# Notebook: a nanobody against a fungal DRBM domain

The target is a DRBM domain-containing protein from Agaricomycetes, the fungal class that includes many mushrooms. DRBM stands for double-stranded RNA-binding motif, a small fold of helices and strands. The sequence used may be one domain of a longer protein.

Target sequence: MSSHYRMQLNNIVAQQRRALTYREVATGPKHDPLWTVAVYVNMVEFGRAVGKNLNATKEEAARQALALISQGY

The binder is a nanobody, a single antibody domain of 117 residues that usually binds through three loops, CDR1, CDR2 and CDR3. Residues are numbered sequentially along each chain.

Starting binder sequence: QVQLAESGGGLVQPGGSLRLSCSASGGTEDFLGPGWYRQAPGKQRELVASIILFSNGYTNYADSVKGRFTISRDNVEKRVYLEMNNLKPEDTAVYYCNAVTVDGAYWGQGTQVTVSS

Co-folded model of the target and the binder:
């Protein structure tokens, strides 16, 4: 799971010579955090996800960014 | 199954204005990036305007429409709008709304805009 969307996103954004940044924020109890992950392409938010599993949340945010890029964004 | 429907097209004189509307039905998910495209006879479909769900005020416009067209969305009504001002004969085309989701892109049937004196 973790090697699908993030790896694809990294590759396409690098090929396009655009900057890629992830921002991760945890909220709630330290032992059971709720993660928010946002993905930025050239400083524009292309994806955002919320979840209990950080890696899965990163993958979903990357999936959203890929969907936009595939449509020419 | 998401279905998109455009409305608001028609015949207008140069310098006139139109407001296109796109409504979504059959689905429940928010769209990541709704947009408007157009296709003139004998030409390829081109981007007119697009917006990103997560970026307040981030929009992308074709150079030919900047300053004249405005894309906006109503998340409550699940509608996307294209305000077209100072229309020119070169804007004559079929206009399509589009919606991007994680599962793919969806397209409407198109609405004709004709700018002629």
């Amino acid at each position: 799971m973790s090697s699908h969307y993030r790896m694809q996103l990294n590759n396409i954004v690098a090929q396009q010579r655009r900057a890629l940044t992830y921002r991760e924020v945890a909220t709630g109890p330290k032992h059971d955090p709720l993660w928010t992950v946002a993905v930025y392409v050239n400083m524009v938010e292309f994806g955002r996800a919320v979840g209990k599993n950080l890696n899965a949340t990163k993958e979903e945010a990357a999936r959203q960014a890929l969907a936009l890029i595939s449509q020419g964004y | 199954q998401v279905q998109l429907a455009e409305s608001g097209g028609g015949l207008v004189q140069p310098g006139g204005s139109l407001r296109l509307s796109c409504s979504a039905s059959g689905g429940t998910e928010d769209f990541l990036g709704p947009g408007w495209y157009r296709q003139a006879p004998g030409k390829q479909r081109e981007l007119v305007a697009s917006i990103i769900l997560f970026s307040n005020g981030y929009t992308n416009y074709a150079d030919s429409v900047k300053g004249r067209f405005t894309i906006s969305r109503d998340n409550v009504e699940k509608r996307v709008y294209l305000e077209m001002n100072n229309l020119k004969p070169e804007d004559t085309a079929v206009y399509y709304c589009n919606a991007v989701t994680v599962d793919g892109a969806y397209w409407g049937q198109g609405t004709q805009v004709t700018v002629s004196s």

The target site combines three surfaces. A helix offers R63, Q64, A67, L68 and Q71; strands offer V44, E45, F46, G47 and R48; and Y73 sits in a loop at the chain's end. The site is therefore partly greasy (V44, F46, L68), partly charged (E45, R48, R63), with an aromatic ring at Y73.

Every pose and every binding effect below is computed, not measured, and may be wrong.

## 1. Variant F31I

The replacement is in CDR1 of the binder, exchanging an aromatic side chain for a smaller, branched aliphatic one. The starting design has no settled modelled pose, so F31 cannot be assigned any target contacts.

Introduced into the starting design, F31I produces a large predicted gain in binding to the target. The variant becomes the current lead.

I31 itself makes no steady contact with the target. Any benefit is probably indirect, and the contacts do not show how it arises.

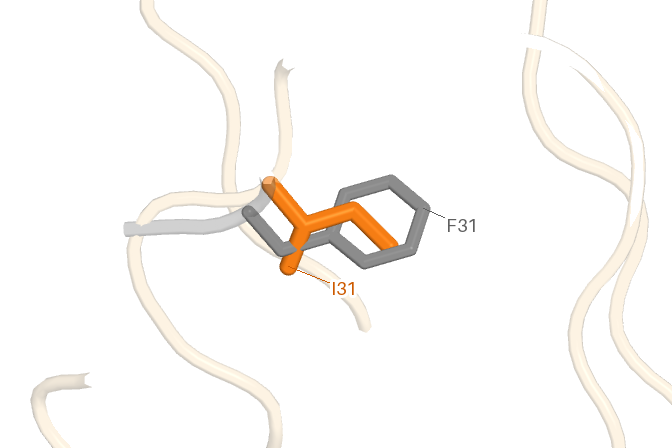
Close-up of F31I, with the old side chain in gray and the new one in orange; no target residue, which would be blue, is close enough to be drawn. Dashes in these pictures mark polar contacts in a single prediction; the text follows the consensus of the predictions, so the two can differ.

## 2. Variant S55G

S55 is in the binder's CDR2, where its small polar side chain rests against the target's E45. Glycine removes that side chain altogether.

S55G on the target: probable impairment, of plain size, as predicted. The current lead stays.

G55 now only grazes E45. The likely reason is the lost side chain, which leaves less to meet the target at this edge.

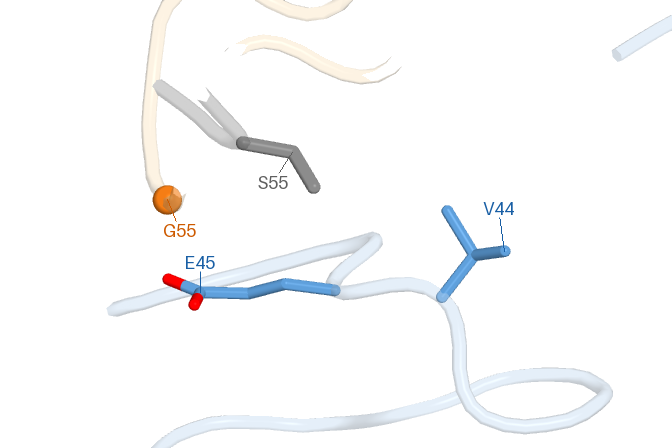
Close-up of S55G beside the target's V44 and E45.

## 3. Variant I52M

I52, also in CDR2, sits among three target residues: F46, L68 and Y73. Methionine is also nonpolar, but it is longer, more flexible and unbranched.

I52M vs. the current lead (predicted binding): a large advantage to the lead, which is kept.

The variant has no settled pose, so the contacts of M52 cannot be read. Perhaps the space between F46, L68 and Y73 suits the compact shape of isoleucine better than a longer chain.

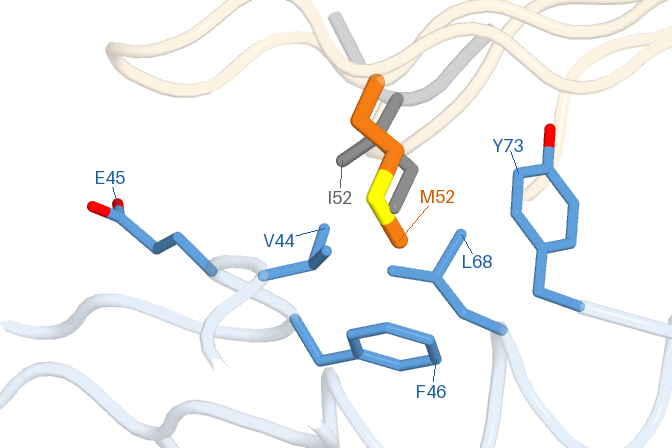
Close-up of I52M with the target's V44, E45, F46, L68 and Y73.

## 4. Variant V102N

V102 is in CDR3 and lies against R63 and Q64 on the target's helix. Asparagine is similar in size but polar.

As a result of V102N, much of the predicted affinity toward the target is lost. The current lead is unchanged.

No settled pose emerges, so there are no new contacts to compare. Although R63 and Q64 are polar at their ends, their side chains also have greasy stretches, and a nonpolar valine may suit those better than asparagine does.

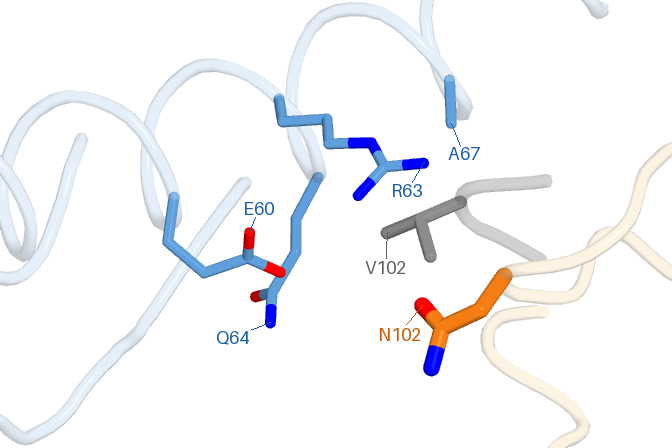
Close-up of V102N, laid onto the earlier design's pose, with the target's E60, R63, Q64 and A67.

## 5. Variant P34M + F54L

Two replacements arrive together. P34, in CDR1, makes a backbone hydrogen bond to the target's Y73. F54, in CDR2, packs against E45, F46 and G47 on the strands. Methionine replaces a rigid proline, and leucine replaces an aromatic ring with a smaller aliphatic group.

Note: P34M + F54L is expected to strengthen the complex with the target, by a plain margin. This variant becomes the current lead.

M34 keeps the backbone hydrogen bond to Y73, while L54 keeps F46 and G47 but gives up E45. The backbone hydrogen bond from G33 to Y73 also disappears. The contacts, if anything fewer, do not explain the gain, and the pair cannot be split into separate contributions.

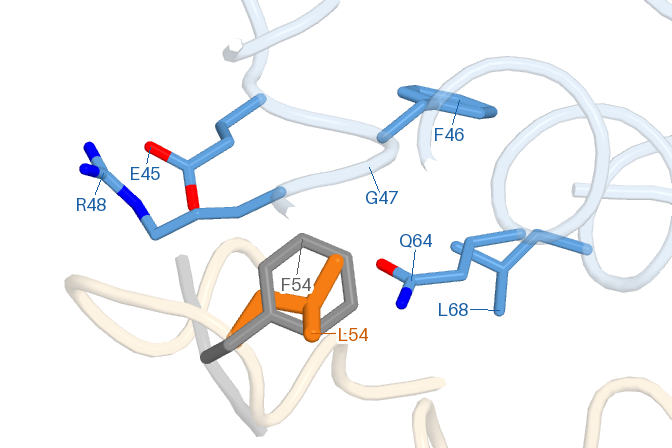
Close-up of F54L with the target's E45, F46, G47, R48, Q64 and L68.

## 6. Variant L54G + Y58H

Both replacements are in CDR2. L54 packs on the target's F46 and G47, and Y58 packs on V44. Glycine strips the first position bare; histidine keeps a ring at the second, but a smaller and more polar one.

When L54G + Y58H is introduced, the predicted complex with the target is about the same. The current lead stays.

G54 has no steady target contact, while H58 still covers V44. Either the contacts of L54 matter little here, or H58 offsets their loss; the joint test cannot say which.

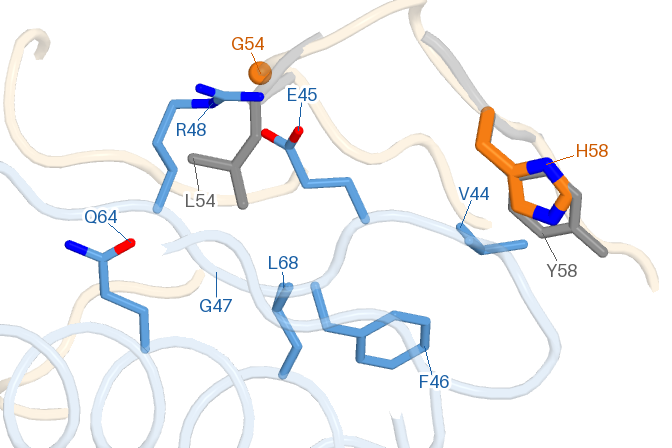
Close-up of L54G + Y58H with the target's V44, E45, F46, G47, R48, Q64 and L68.

## 7. Variant L32Y + G35M

Two CDR1 positions change. L32 lies on the target's Q64 and L68, and G35 just reaches Y73. Tyrosine brings a larger aromatic ring with a hydroxyl, and methionine puts a long side chain where there was none.

Introduced into the current lead, L32Y + G35M produces a large predicted loss in binding to the target. The lead is kept.

Y32 touches A67 as well as Q64 and L68, M35 packs on Q71 and Y73, and I51 gains a backbone hydrogen bond to Y73. In exchange, V100 loses Y73 and V102 loses Q64. The added bulk may displace CDR3, though neither replacement can be blamed alone.

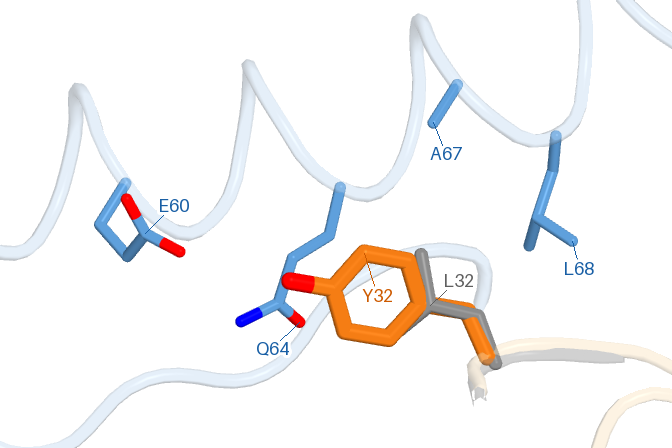
Close-up of L32Y with the target's E60, Q64, A67 and L68.

## 8. Variant I52E + V102E

This variant places a negative charge at each of two nonpolar positions. I52 in CDR2 packs on the target's F46, L68 and Y73; V102 in CDR3 packs on R63 and Q64.

I52E + V102E on the target: probable impairment, and a large one by prediction. The current lead remains.

The pose is no longer settled, so neither glutamate has readable contacts. A charge among F46, L68 and Y73 is a likely problem. At position 102 the nearby R63 might have welcomed one, but the pair does not reveal its separate effect.

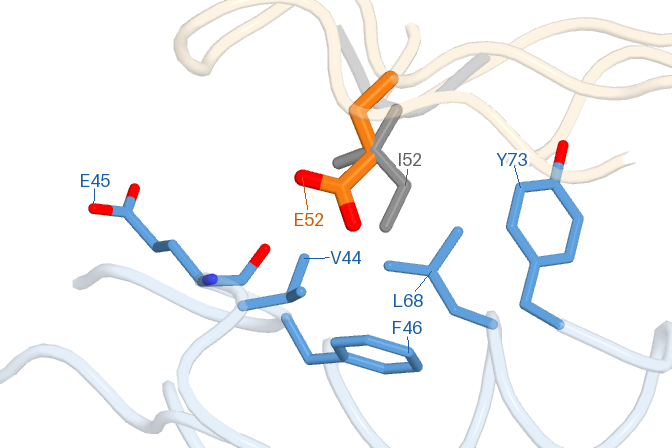
Close-up of I52E, laid onto the earlier design's pose, with the target's V44, E45, F46, L68 and Y73.

## 9. Variant L32N

L32 is tested alone here. In the lead it covers the target's Q64 and L68 from CDR1. Asparagine is smaller and polar.

L32N vs. the current lead (predicted binding): a plain advantage to the lead, which stays in place.

N32 keeps L68 but loses Q64. Elsewhere, G35 gains a backbone hydrogen bond to Y73, L47 packs on Y73, and N98 forms a hydrogen bond to Q71. These additions do not rescue the variant, perhaps because a polar group is a poor partner for L68.

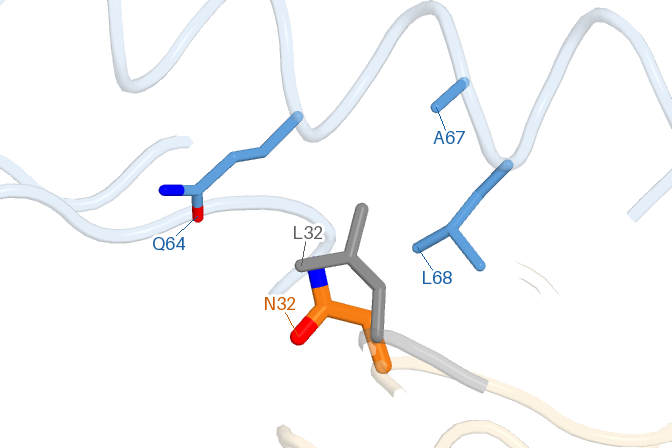
Close-up of L32N with the target's Q64, A67 and L68.

## 10. Variant G35F

G35, in CDR1, has no side chain and only brushes the target's Y73. Phenylalanine places a large aromatic ring there.

As a result of G35F, predicted affinity toward the target falls by a large margin. The current lead does not change.

The variant has no settled pose, and F35 cannot be assigned contacts. An aromatic partner for Y73 sounds attractive, but the ring is probably too bulky for a position that held glycine.

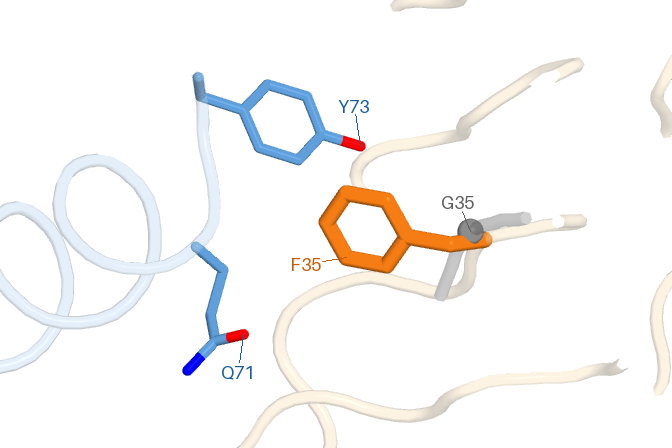
Close-up of G35F with the target's Q71 and Y73.

## 11. Variant T28I

T28 lies at the start of CDR1 and has no steady contact with the target. Isoleucine exchanges its small polar side chain for a larger nonpolar one.

Note: T28I is expected to leave the complex with the target about unchanged. The current lead stays.

I28 has no steady target contact either. With no partner before or after, a neutral prediction is unsurprising.

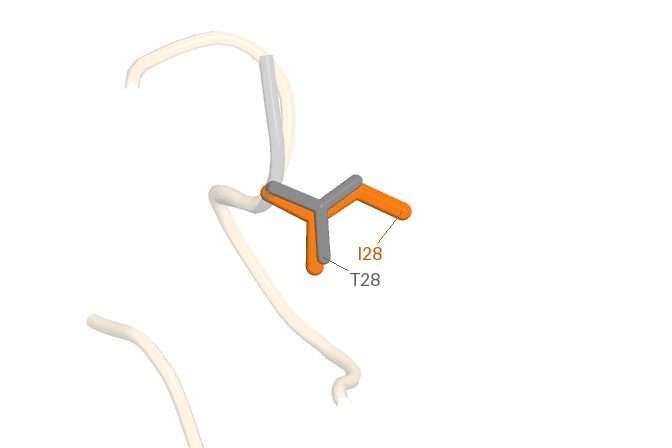
Close-up of T28I; no target residue is close enough to be drawn.

## 12. Variant T101K

T101 is in CDR3, between V100 and V102, and makes slight contact with the target's A67. Lysine is much longer and carries a positive charge.

When T101K is introduced, the predicted complex with the target is about the same. The current lead is retained.

K101 still only grazes A67, but the salt bridge between the binder's D103 and the target's R63 is lost. That the prediction hardly moves suggests this salt bridge contributes little here, or that something unseen compensates.

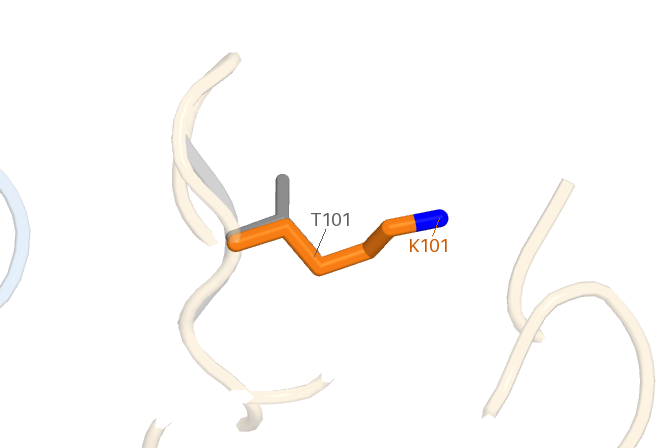
Close-up of T101K; no target residue is close enough to be drawn.

## 13. Variant G33N

G33 is in CDR1, lightly touching the target's L68 and Y73. Asparagine adds a polar side chain of moderate size.

Introduced into the current lead, G33N produces a large predicted loss in binding to the target. The lead remains as it was.

No settled pose is found, so N33 has no contacts to report. Its polarity, its size or both may be unwelcome beside L68 and Y73.

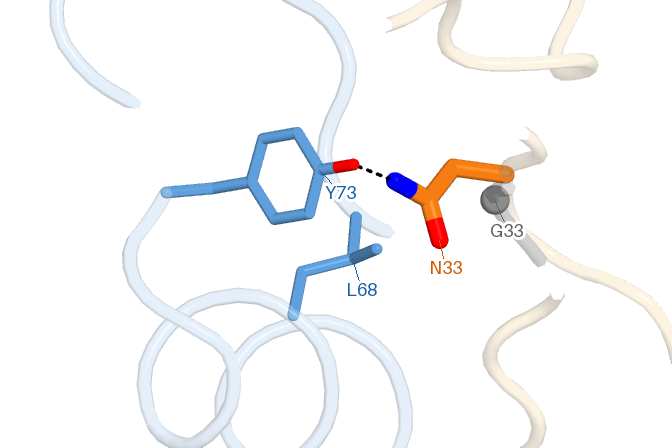
Close-up of G33N with the target's L68 and Y73.

## 14. Variant L32V

L32 again starts from its contacts with the target's Q64 and L68. Valine is also nonpolar, but slightly shorter.

L32V on the target: probable wash, according to the prediction. The current lead stays.

V32 still packs on both Q64 and L68, and S55 gains a backbone hydrogen bond to E45. The likely reason for the near-tie is that valine preserves the nonpolar character of the position.

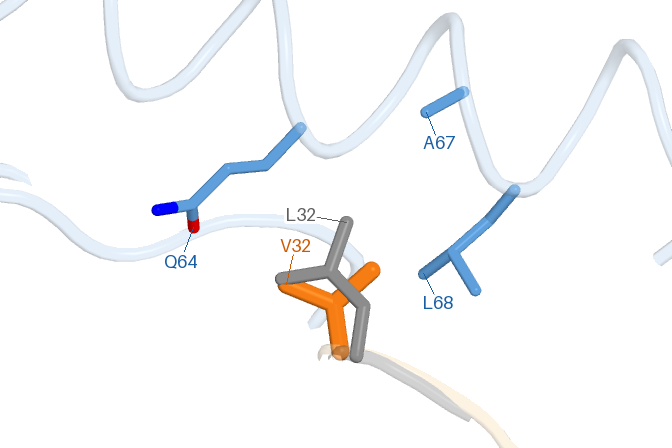
Close-up of L32V with the target's Q64, A67 and L68.

## 15. Variant S55G + Y58R

Both replacements are in CDR2. In the current lead, S55 only skims the target's E45, while Y58 packs on V44. Glycine removes the serine side chain, and arginine replaces an aromatic ring with a long, positively charged chain.

S55G + Y58R vs. the current lead (predicted binding): about a tie, so the lead is kept.

G55 still skims E45, and R58 still packs on V44. The unchanged contacts fit the near-tie, although opposing effects of the two replacements could also cancel.

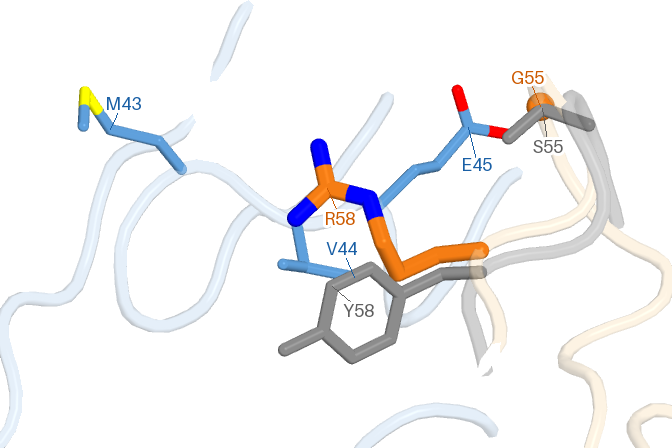
Close-up of S55G + Y58R with the target's M43, V44 and E45.

## 16. Variant V100M

V100, in CDR3, packs against the target's A67, L68, Q71 and Y73. Methionine stays nonpolar but is longer and more flexible.

As a result of V100M, a large share of the predicted affinity toward the target is lost. The current lead holds.

M100 keeps A67, L68 and Q71 but loses Y73. One missing contact seems a thin explanation for so large a drop; the longer side chain may also fit poorly in this crowded spot.

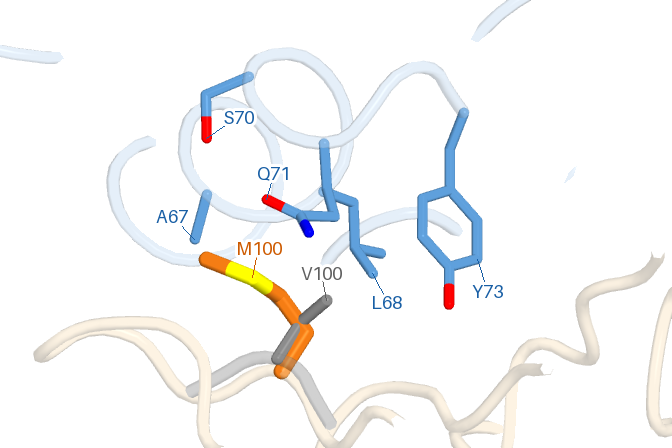
Close-up of V100M with the target's A67, L68, S70, Q71 and Y73.

## 17. Variant G33A

G33 in CDR1 still lightly touches the target's L68 and Y73. Alanine adds just one methyl group, small and nonpolar.

Note: G33A is expected to strengthen the complex with the target, by a plain margin. It becomes the current lead.

A33 now packs on Y73. V100 loses its contact with Y73, and A105 loses Q71, yet the prediction still improves. A small nonpolar group probably suits the face of Y73 without demanding much room.

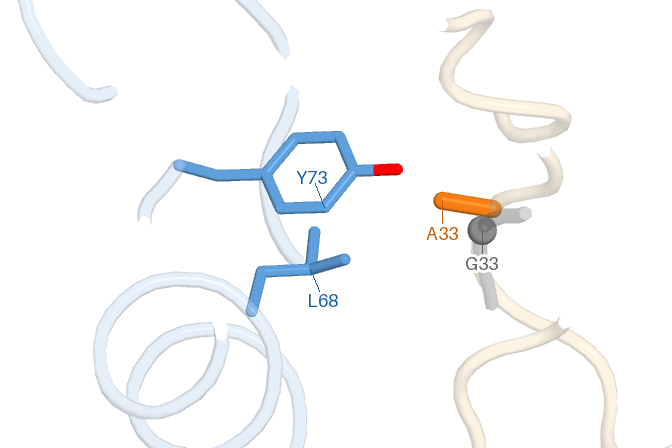
Close-up of G33A with the target's L68 and Y73.

## The final design

The overall best is the G33A variant, which also carries F31I, P34M and F54L. Its binding is predicted to be far better than that of the starting design, and its modelled pose is confident.

Final binder sequence: QVQLAESGGGLVQPGGSLRLSCSASGGTEDILAMGWYRQAPGKQRELVASIILLSNGYTNYADSVKGRFTISRDNVEKRVYLEMNNLKPEDTAVYYCNAVTVDGAYWGQGTQVTVSS

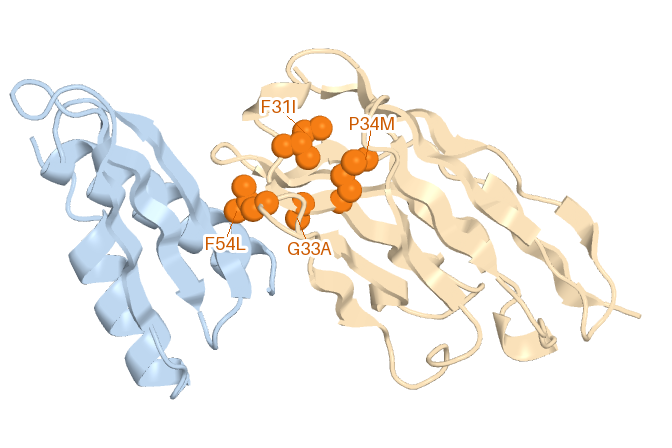
The whole final complex, with the target in pale blue, the binder in pale orange, and the side chains that differ from the start as orange spheres.

## What this target wants from a binder

The predictions favor a compact, mostly nonpolar center. I52 reaches F46, L68 and Y73 on the target, and methionine does badly there even though it is nonpolar, so shape appears to matter as well as greasiness. V100, against L68 and Q71, also tolerates methionine poorly. V102, beside R63 and Q64, is best left as valine: asparagine is predicted to cost a lot, while glutamate was tried only together with I52E.

Position 32 favors a medium-sized aliphatic side chain over Q64 and L68. Leucine and valine score about alike, and asparagine is worse. Near Y73, space looks tight: position 33 accepts alanine but not asparagine, and position 35 is best kept as glycine. S50 also packs on Y73 in the final model, but no replacement tests it.

The strand side is less clear. L54 covers E45, F46 and G47, yet its removal alongside Y58H changes little. Tyrosine, histidine and arginine at position 58 all reach V44, but the latter two were tried only in pairs. Serine at 55 is the cautious choice beside E45, since glycine hurts alone in one background and is neutral with Y58R in another.

Two broader lessons follow. More contacts do not guarantee a better prediction, and a replacement that never touches the target, such as F31I, can still matter greatly. What the predictions advise against is polarity, charge or extra length in the center, and bulk beside Y73.